Pairing a minibinder with a phage-related protein

A surface that mixes hydrocarbon with charge sets a binder two tasks at once: to cover the nonpolar side chains, and to find partners for the polar groups it cuts off from water. The site considered here, on a phage-related protein from Pseudomonadota, is of this kind. Its helices and strands present leucine, isoleucine and phenylalanine among arginines, acids and amides.

The target sequence is: MKRIEFRGTALVDLRDFPQSIKRDAGFQLDKVQNGLPPDDFKPMKTIGAGVVELRVRDESGAFRVVYVAKFESAIYLLHCFQKKTPKGRQA

The starting binder, 86 residues long, is: MSKKKALFILRFMVYQNEDAKKFVEERGIDLNKLSLKEKKKLIVELYDIIKETEKETGNISASEILLVFYGLDDKEYEKIKKEVEQ

A model of the two together, with the target as the first chain:
Amino acid sequence: MKRIEFRGTALVDLRDFPQSIKRDAGFQLDKVQNGLPPDDFKPMKTIGAGVVELRVRDESGAFRVVYVAKFESAIYLLHCFQKKTPKGRQA
Amino acid sequence: MSKKKALFILRFMVYQNEDAKKFVEERGIDLNKLSLKEKKKLIVELYDIIKETEKETGNISASEILLVFYGLDDKEYEKIKKEVEQ
């Protein structure tokens, strides 16, 4: 099992997320620590080999946690953000 | 604290800390079979192990993640500790 480490801005970014989103991200990262993919993700090959965007959402919005899990030493959380939804979808 | 949240906290502690993992394994503890009160008691014990490791290594990632994902910090730890000591 790999431990989780914060790098870059990831910790600061996460502190501002809704608690339900942070808890759900924790549940999904438990799957990643167990060698399983999260339920909803996108590989981010343009950022780097092994970089993945974990996707979590609730009524407050869509959130992203960018991590890399290819290393044996740890899973590295790199950056987190809320996705802005284009207004055109609402119609 | 829900039973599900307590389970995920315990799994996380075991994943993050080799001494926490060893503590659980040596005692033959099955995290899935523990009652909520038993999970809380174990959380207190493993939190102590994690904090000792962080003191020795200077790496506070485990406690930071526990706070960020699960709201578990020193204040919540003390609350749980009092709760399980009656």

All structures and binding changes here are computed for each variant, not measured. At the start, the binder's first helix lays K4 and F8 against target F27, pairs R11 with target D30, and brings Y15 and Q16 to the target's N-terminal residues and Q33. The fourth helix sets E64, I65, V68, F69 and Y70 along a nonpolar stretch that includes target I4, F6, L11, L14, G26 and L29. Every swap is made in the binder, on the running best, which is initially this starting design.

The I65->Y + F69->L variant should bind the target far less tightly than the running best. Binder I65 rests on target I4 and F6, and F69 on target L14, G26 and L29. The variant cannot be placed reliably. Crowding at one position and lost coverage at the other are both plausible, but the pair does not separate them.

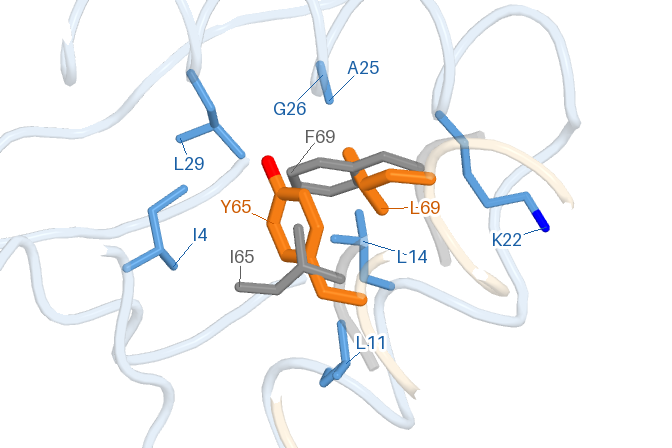
The I65->Y + F69->L swaps near target I4, L14, G26 and L29, with old side chains gray, new ones orange and target residues blue. Only one of the repeated predictions is pictured each time, with dashes for its possible hydrogen bonds; some don't hold up in repeat predictions, and the text doesn't count them.

Introduced into this binder, Y15->F is a predicted setback for binding. The tyrosine touches target M1 and Q33 and hydrogen-bonds to target D30. Phenylalanine lacks only the hydroxyl, yet the binding mode becomes uncertain, which suggests that the polar tip matters.

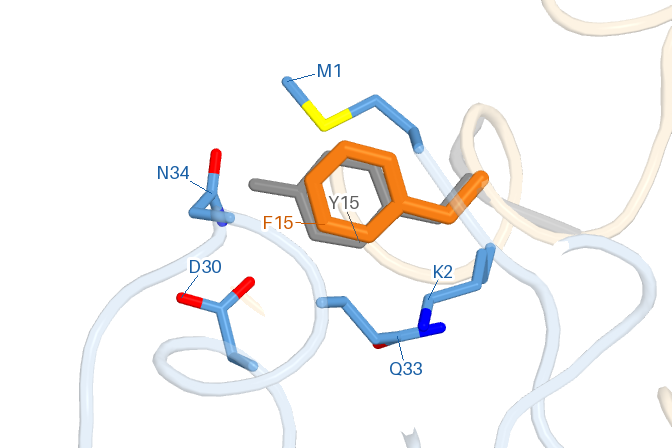
Y15->F beside target M1, D30, Q33 and N34.

The binder with F12->Y + S61->T is a much weaker predicted hit than the running best. The original residues only graze the target, at Q33 and E5 respectively, and the variant has no dependable placement. Such light contacts do not explain the loss.

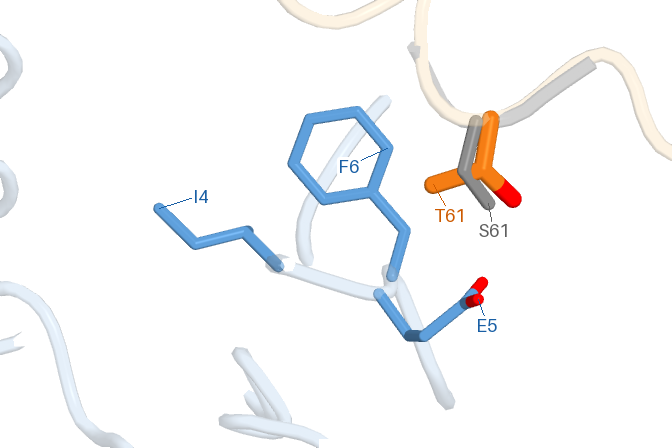
S61->T overlaid on the earlier pose, near target I4, E5 and F6.

Upon S61->G + G71->Y, the complex is expected to form less readily. Binder G71 lies in a loop and just brushes target Q19. A ring there might strain the loop, or glycine at 61 might loosen the fourth helix, but no trustworthy model of the complex is available to decide.

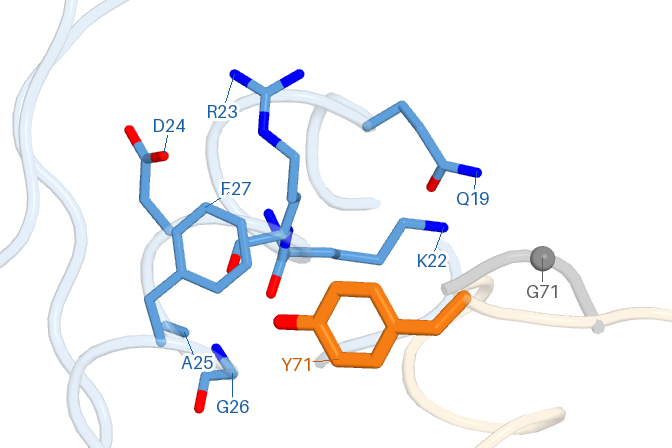
G71->Y overlaid on the earlier pose, near target Q19, K22 and R23.

In predicted binding, the F12->H + Q16->V variant falls far short of the running best. Binder Q16 hydrogen-bonds to target Q33 and the backbone of target I4, which a valine side chain cannot do. That is a plausible cost, although the new arrangement is unresolved and the histidine may contribute.

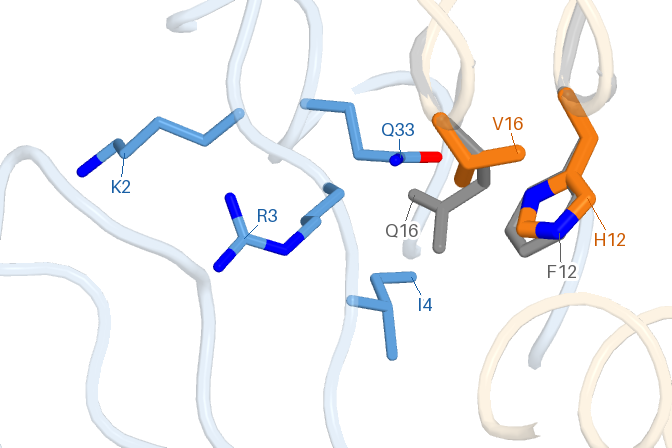
F12->H + Q16->V overlaid on the earlier pose, near target R3, I4 and Q33.

The binder bearing R11->Y is predicted to engage the target much less tightly than the running best does. Arginine forms a salt bridge with target D30, and with neutral tyrosine the binder finds no convincing position. The charge pair appears to anchor the first helix.

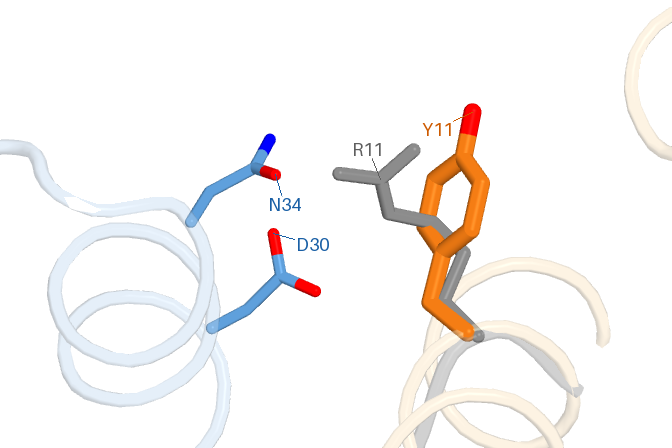
R11->Y overlaid on the earlier pose, near target D30 and N34.

The K5->L variant should, by prediction, bind far more tightly than the running best. The lysine, in the first helix, has no lasting target contact, whereas leucine lies against target R23. Arginine offers a hydrocarbon stem as well as a charge, so the swap probably adds nonpolar contact while removing a repulsion. This design becomes the running best.

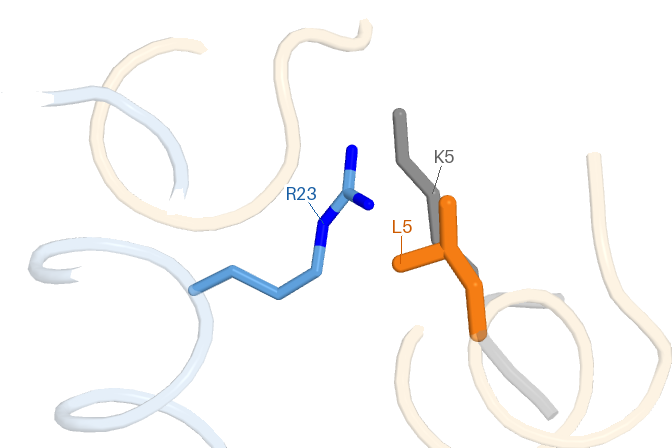
K5->L beside target R23.

Introduced together, K4->E + Y15->N are a large setback for predicted binding. Position 4 loses its contact with target F27. The short asparagine only skims the target's N-terminus and Q33, without the hydrogen bonds that Y15 makes to target D30 and N34 in the running best. Either loss could matter.

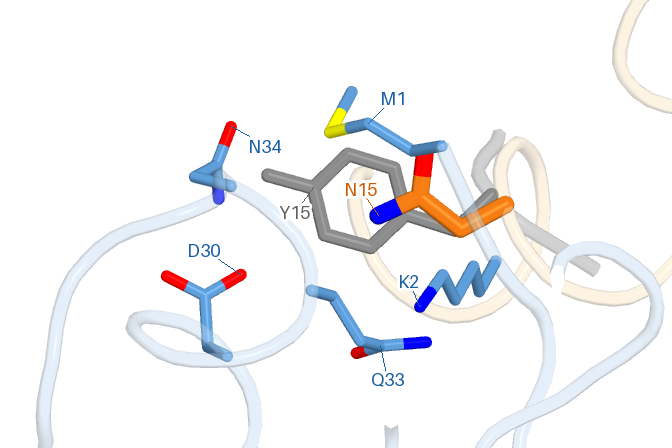
Y15->N beside target M1, K2, D30, Q33 and N34.

The binder with Q16->Y + V68->Y is computed to be a far weaker hit. Binder Q16 bonds to the backbone of target I4, while V68 fits against target L11 and L14. A bulky ring could disturb either fit, and the variant's geometry is too uncertain to say which.

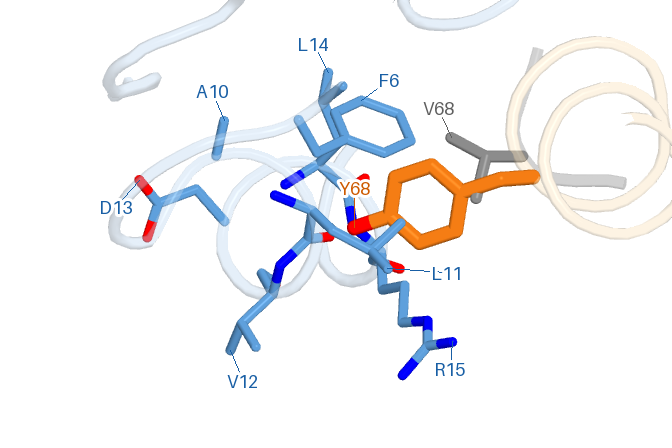
V68->Y overlaid on the earlier pose, near target L11, L14 and R15.

Upon E64->D + L67->E, the complex is predicted to form more readily. In the fourth helix, aspartate keeps the salt bridge that E64 makes to target R15 and also touches target L11. Position 67, previously without a steady partner, adds a second bridge to the same arginine, whose broad guanidinium group can serve two carboxylates. Binder F69 and Y70 also gain contacts, with target A25 and R23 respectively. The added charge pair is a likely contributor, though neither swap is tested alone. Both are carried forward.

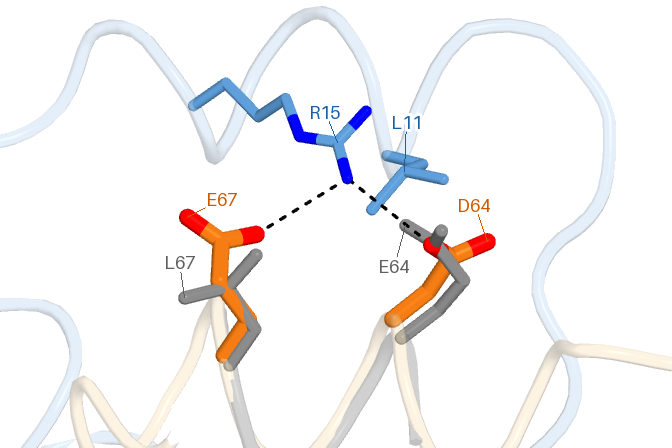
E64->D + L67->E beside target L11 and R15.

The modelled binding of Y15->I + F69->R greatly underperforms the running best. Binder F69 now nestles among target F6, L14, A25, G26 and L29, a poor setting for a charge, and isoleucine cannot replace the hydrogen bond from Y15 to target N34. Both may help explain why no clear binding mode emerges.

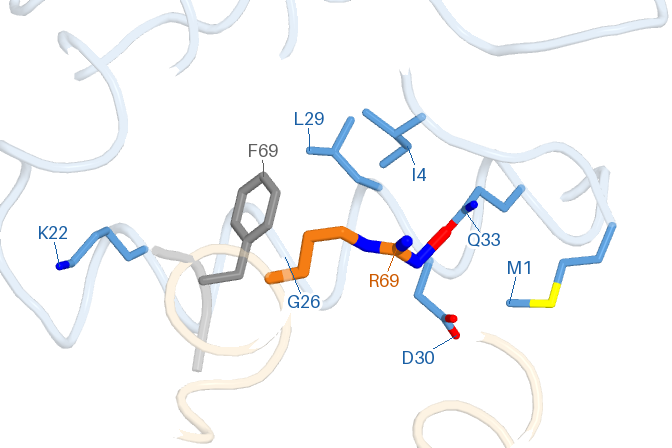
F69->R near target I4, K22, G26 and L29.

The binder bearing Y15->Q is expected to hold the target far less tightly. Glutamine keeps the contact with target M1 but loses those with Q33 and N34. Binder Q16 also loses its bond to target Q33, and Y70 its contact with target R23. Polarity alone seems insufficient at position 15 without the length to deliver it.

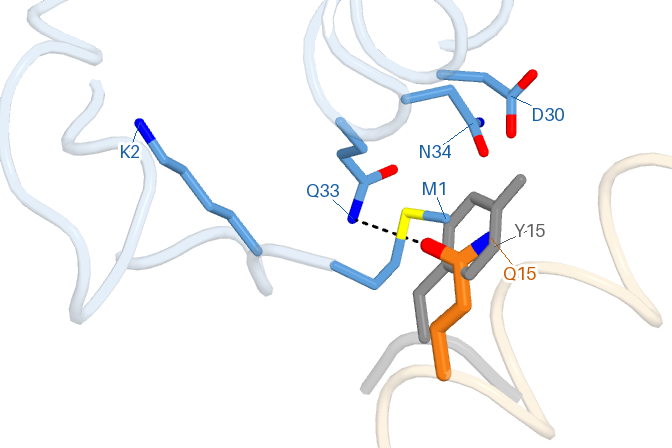
Y15->Q beside target M1, D30, Q33 and N34.

The F69->V variant should bind less tightly than the running best. Valine makes backbone hydrogen bonds to target Q19 and R23 but gives up the ring's nonpolar contacts, and binder L5 and Y70 leave target F27. New hydrogen bonds from binder Y15 and N59 to target D30 and E5 apparently cannot repay the lost packing.

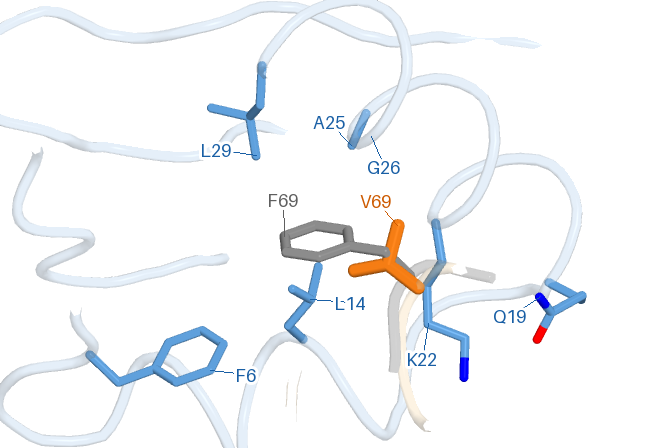
F69->V near target F6, L14, A25, G26 and L29.

Introduced into this binder, F8->N + V68->W is a severe predicted setback. Binder F8 lies across target F27 and D30, and V68 meets target L11, L14 and R15. Asparagine may cover too little, or tryptophan demand too much room, but the variant's contacts cannot be assigned.

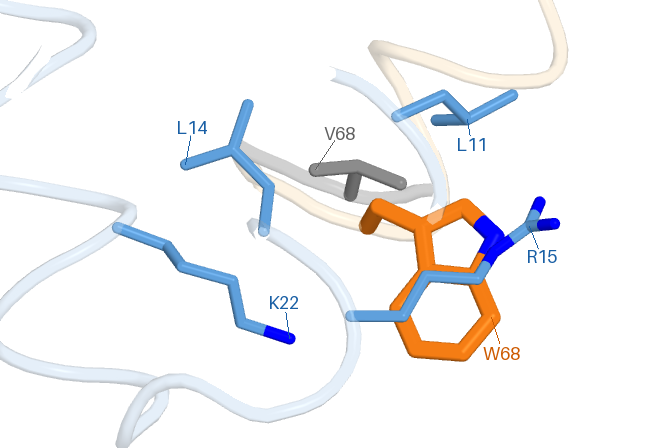
V68->W overlaid on the earlier pose, near target L11, L14, R15 and K22.

The binder with K4->V + V68->L is a weaker predicted hit. Valine at 4 no longer holds target F27. Leucine at 68 leaves target L11 and L14, lying against R15 and K22, and binder E67 loses its salt bridge. Even this modest enlargement may displace the fourth helix, although the loss at position 4 could also be responsible.

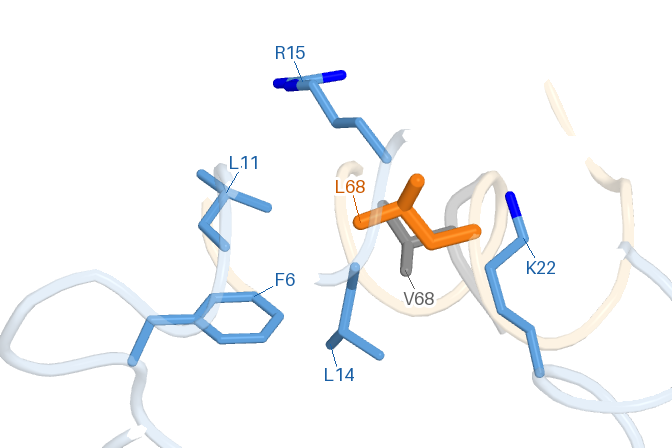
V68->L near target L11, L14, R15 and K22.

Upon S61->T + I65->G, the modelled complex forms far more readily. Serine has no steady partner, but threonine reaches target F6. One helical turn away, glycine gives up isoleucine's packing against target I4 and F6, keeping only a glancing touch on the latter. Binder L5 also loses target F27, and Y70 target R23, so the contacts alone do not explain the gain. Less bulk at 65 may let the helix seat better while threonine covers the ring. The pair passes into the running best.

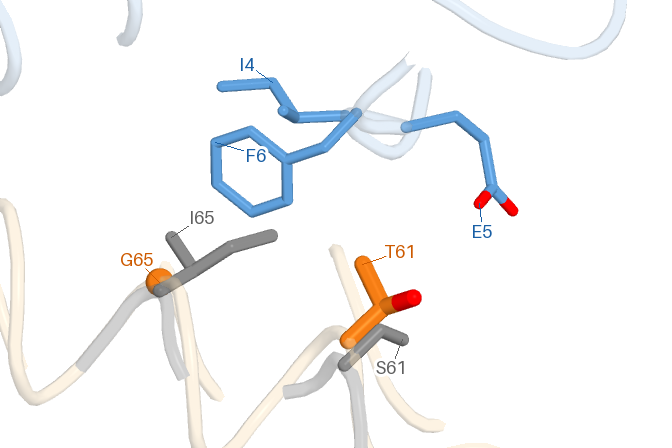
S61->T + I65->G beside target I4, E5 and F6.

The Y15->K + Y70->L variant trails the running best by a wide margin in predicted binding. Lysine still touches target M1 and Q33 and forms a salt bridge with D30. Leucine, however, loses the packing of Y70 on target G26 and F27 and its hydrogen bond to the G26 backbone, and binder K4 slips off target F27. A glycine leaves a helix backbone exposed, which may suit a flat ring better than a branched chain.

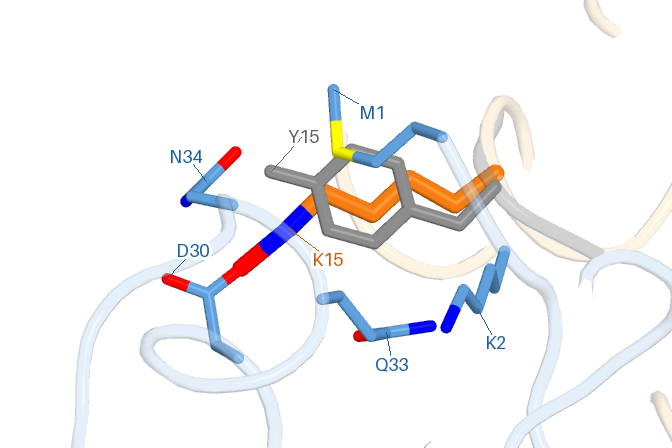
Y15->K beside target M1, D30, Q33 and N34.

The binder bearing Y15->K + D64->N is predicted to engage the target about as tightly as the running best does, and the swaps are not kept. Lysine preserves the contacts with target M1, Q33 and N34 and pairs with D30. Asparagine stays on target L11 and trades the salt bridge to R15 for a hydrogen bond. The effects could offset each other, but lysine's tolerance here points to Y70->L as the likelier liability in the preceding design.

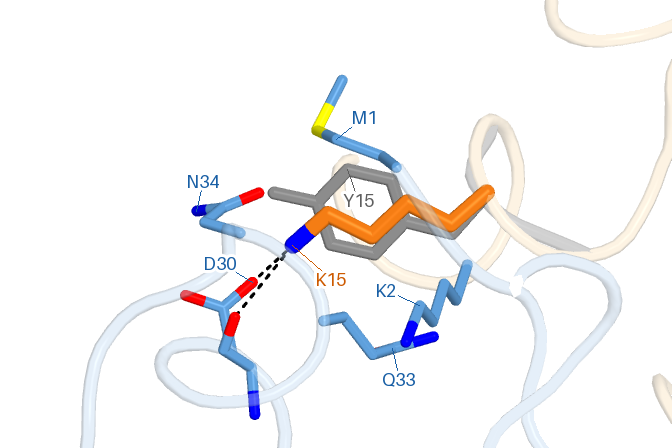
Y15->K near target M1, K2, D30, Q33 and N34.

The best design overall carries K5->L + S61->T + E64->D + I65->G + L67->E. Its interface is confidently modelled, and it is predicted to bind far better than the start.

Its sequence is: MSKKLALFILRFMVYQNEDAKKFVEERGIDLNKLSLKEKKKLIVELYDIIKETEKETGNITASDGLEVFYGLDDKEYEKIKKEVEQ

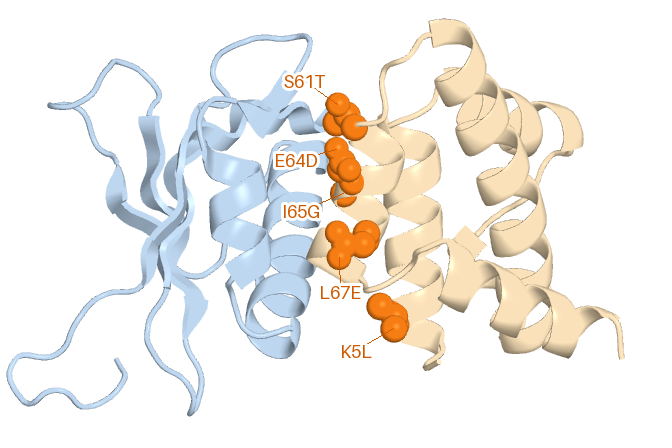
The whole final complex, with the target pale blue, the binder pale orange and side chains that differ from the start as orange spheres.

The predictions favor a closely fitted nonpolar center bordered by matched polar groups. On the binder's fourth helix, that means phenylalanine at 69 against target F6, L14 and L29, compact valine at 68, and tyrosine at 70 over target G26 and F27. Threonine at 61 with glycine at 65 is favored as a pair, as are acids at 64 and 67 facing target R15.

On the first helix, the predictions favor leucine at 5 against target R23, arginine at 11 opposite target D30, and a long side chain with a hydrogen-bonding tip at 15, either tyrosine or possibly lysine. Binder K4 and F8 on target F27, and Q16 at the target I4 backbone, also seem worth keeping, though they are changed only in pairs. The predictions disfavor shrinking F69, removing the charge at 11, and placing a short or nonpolar residue at 15. With less certainty, they also argue against enlarging V68, putting a charge at 69 or giving up the ring at 70.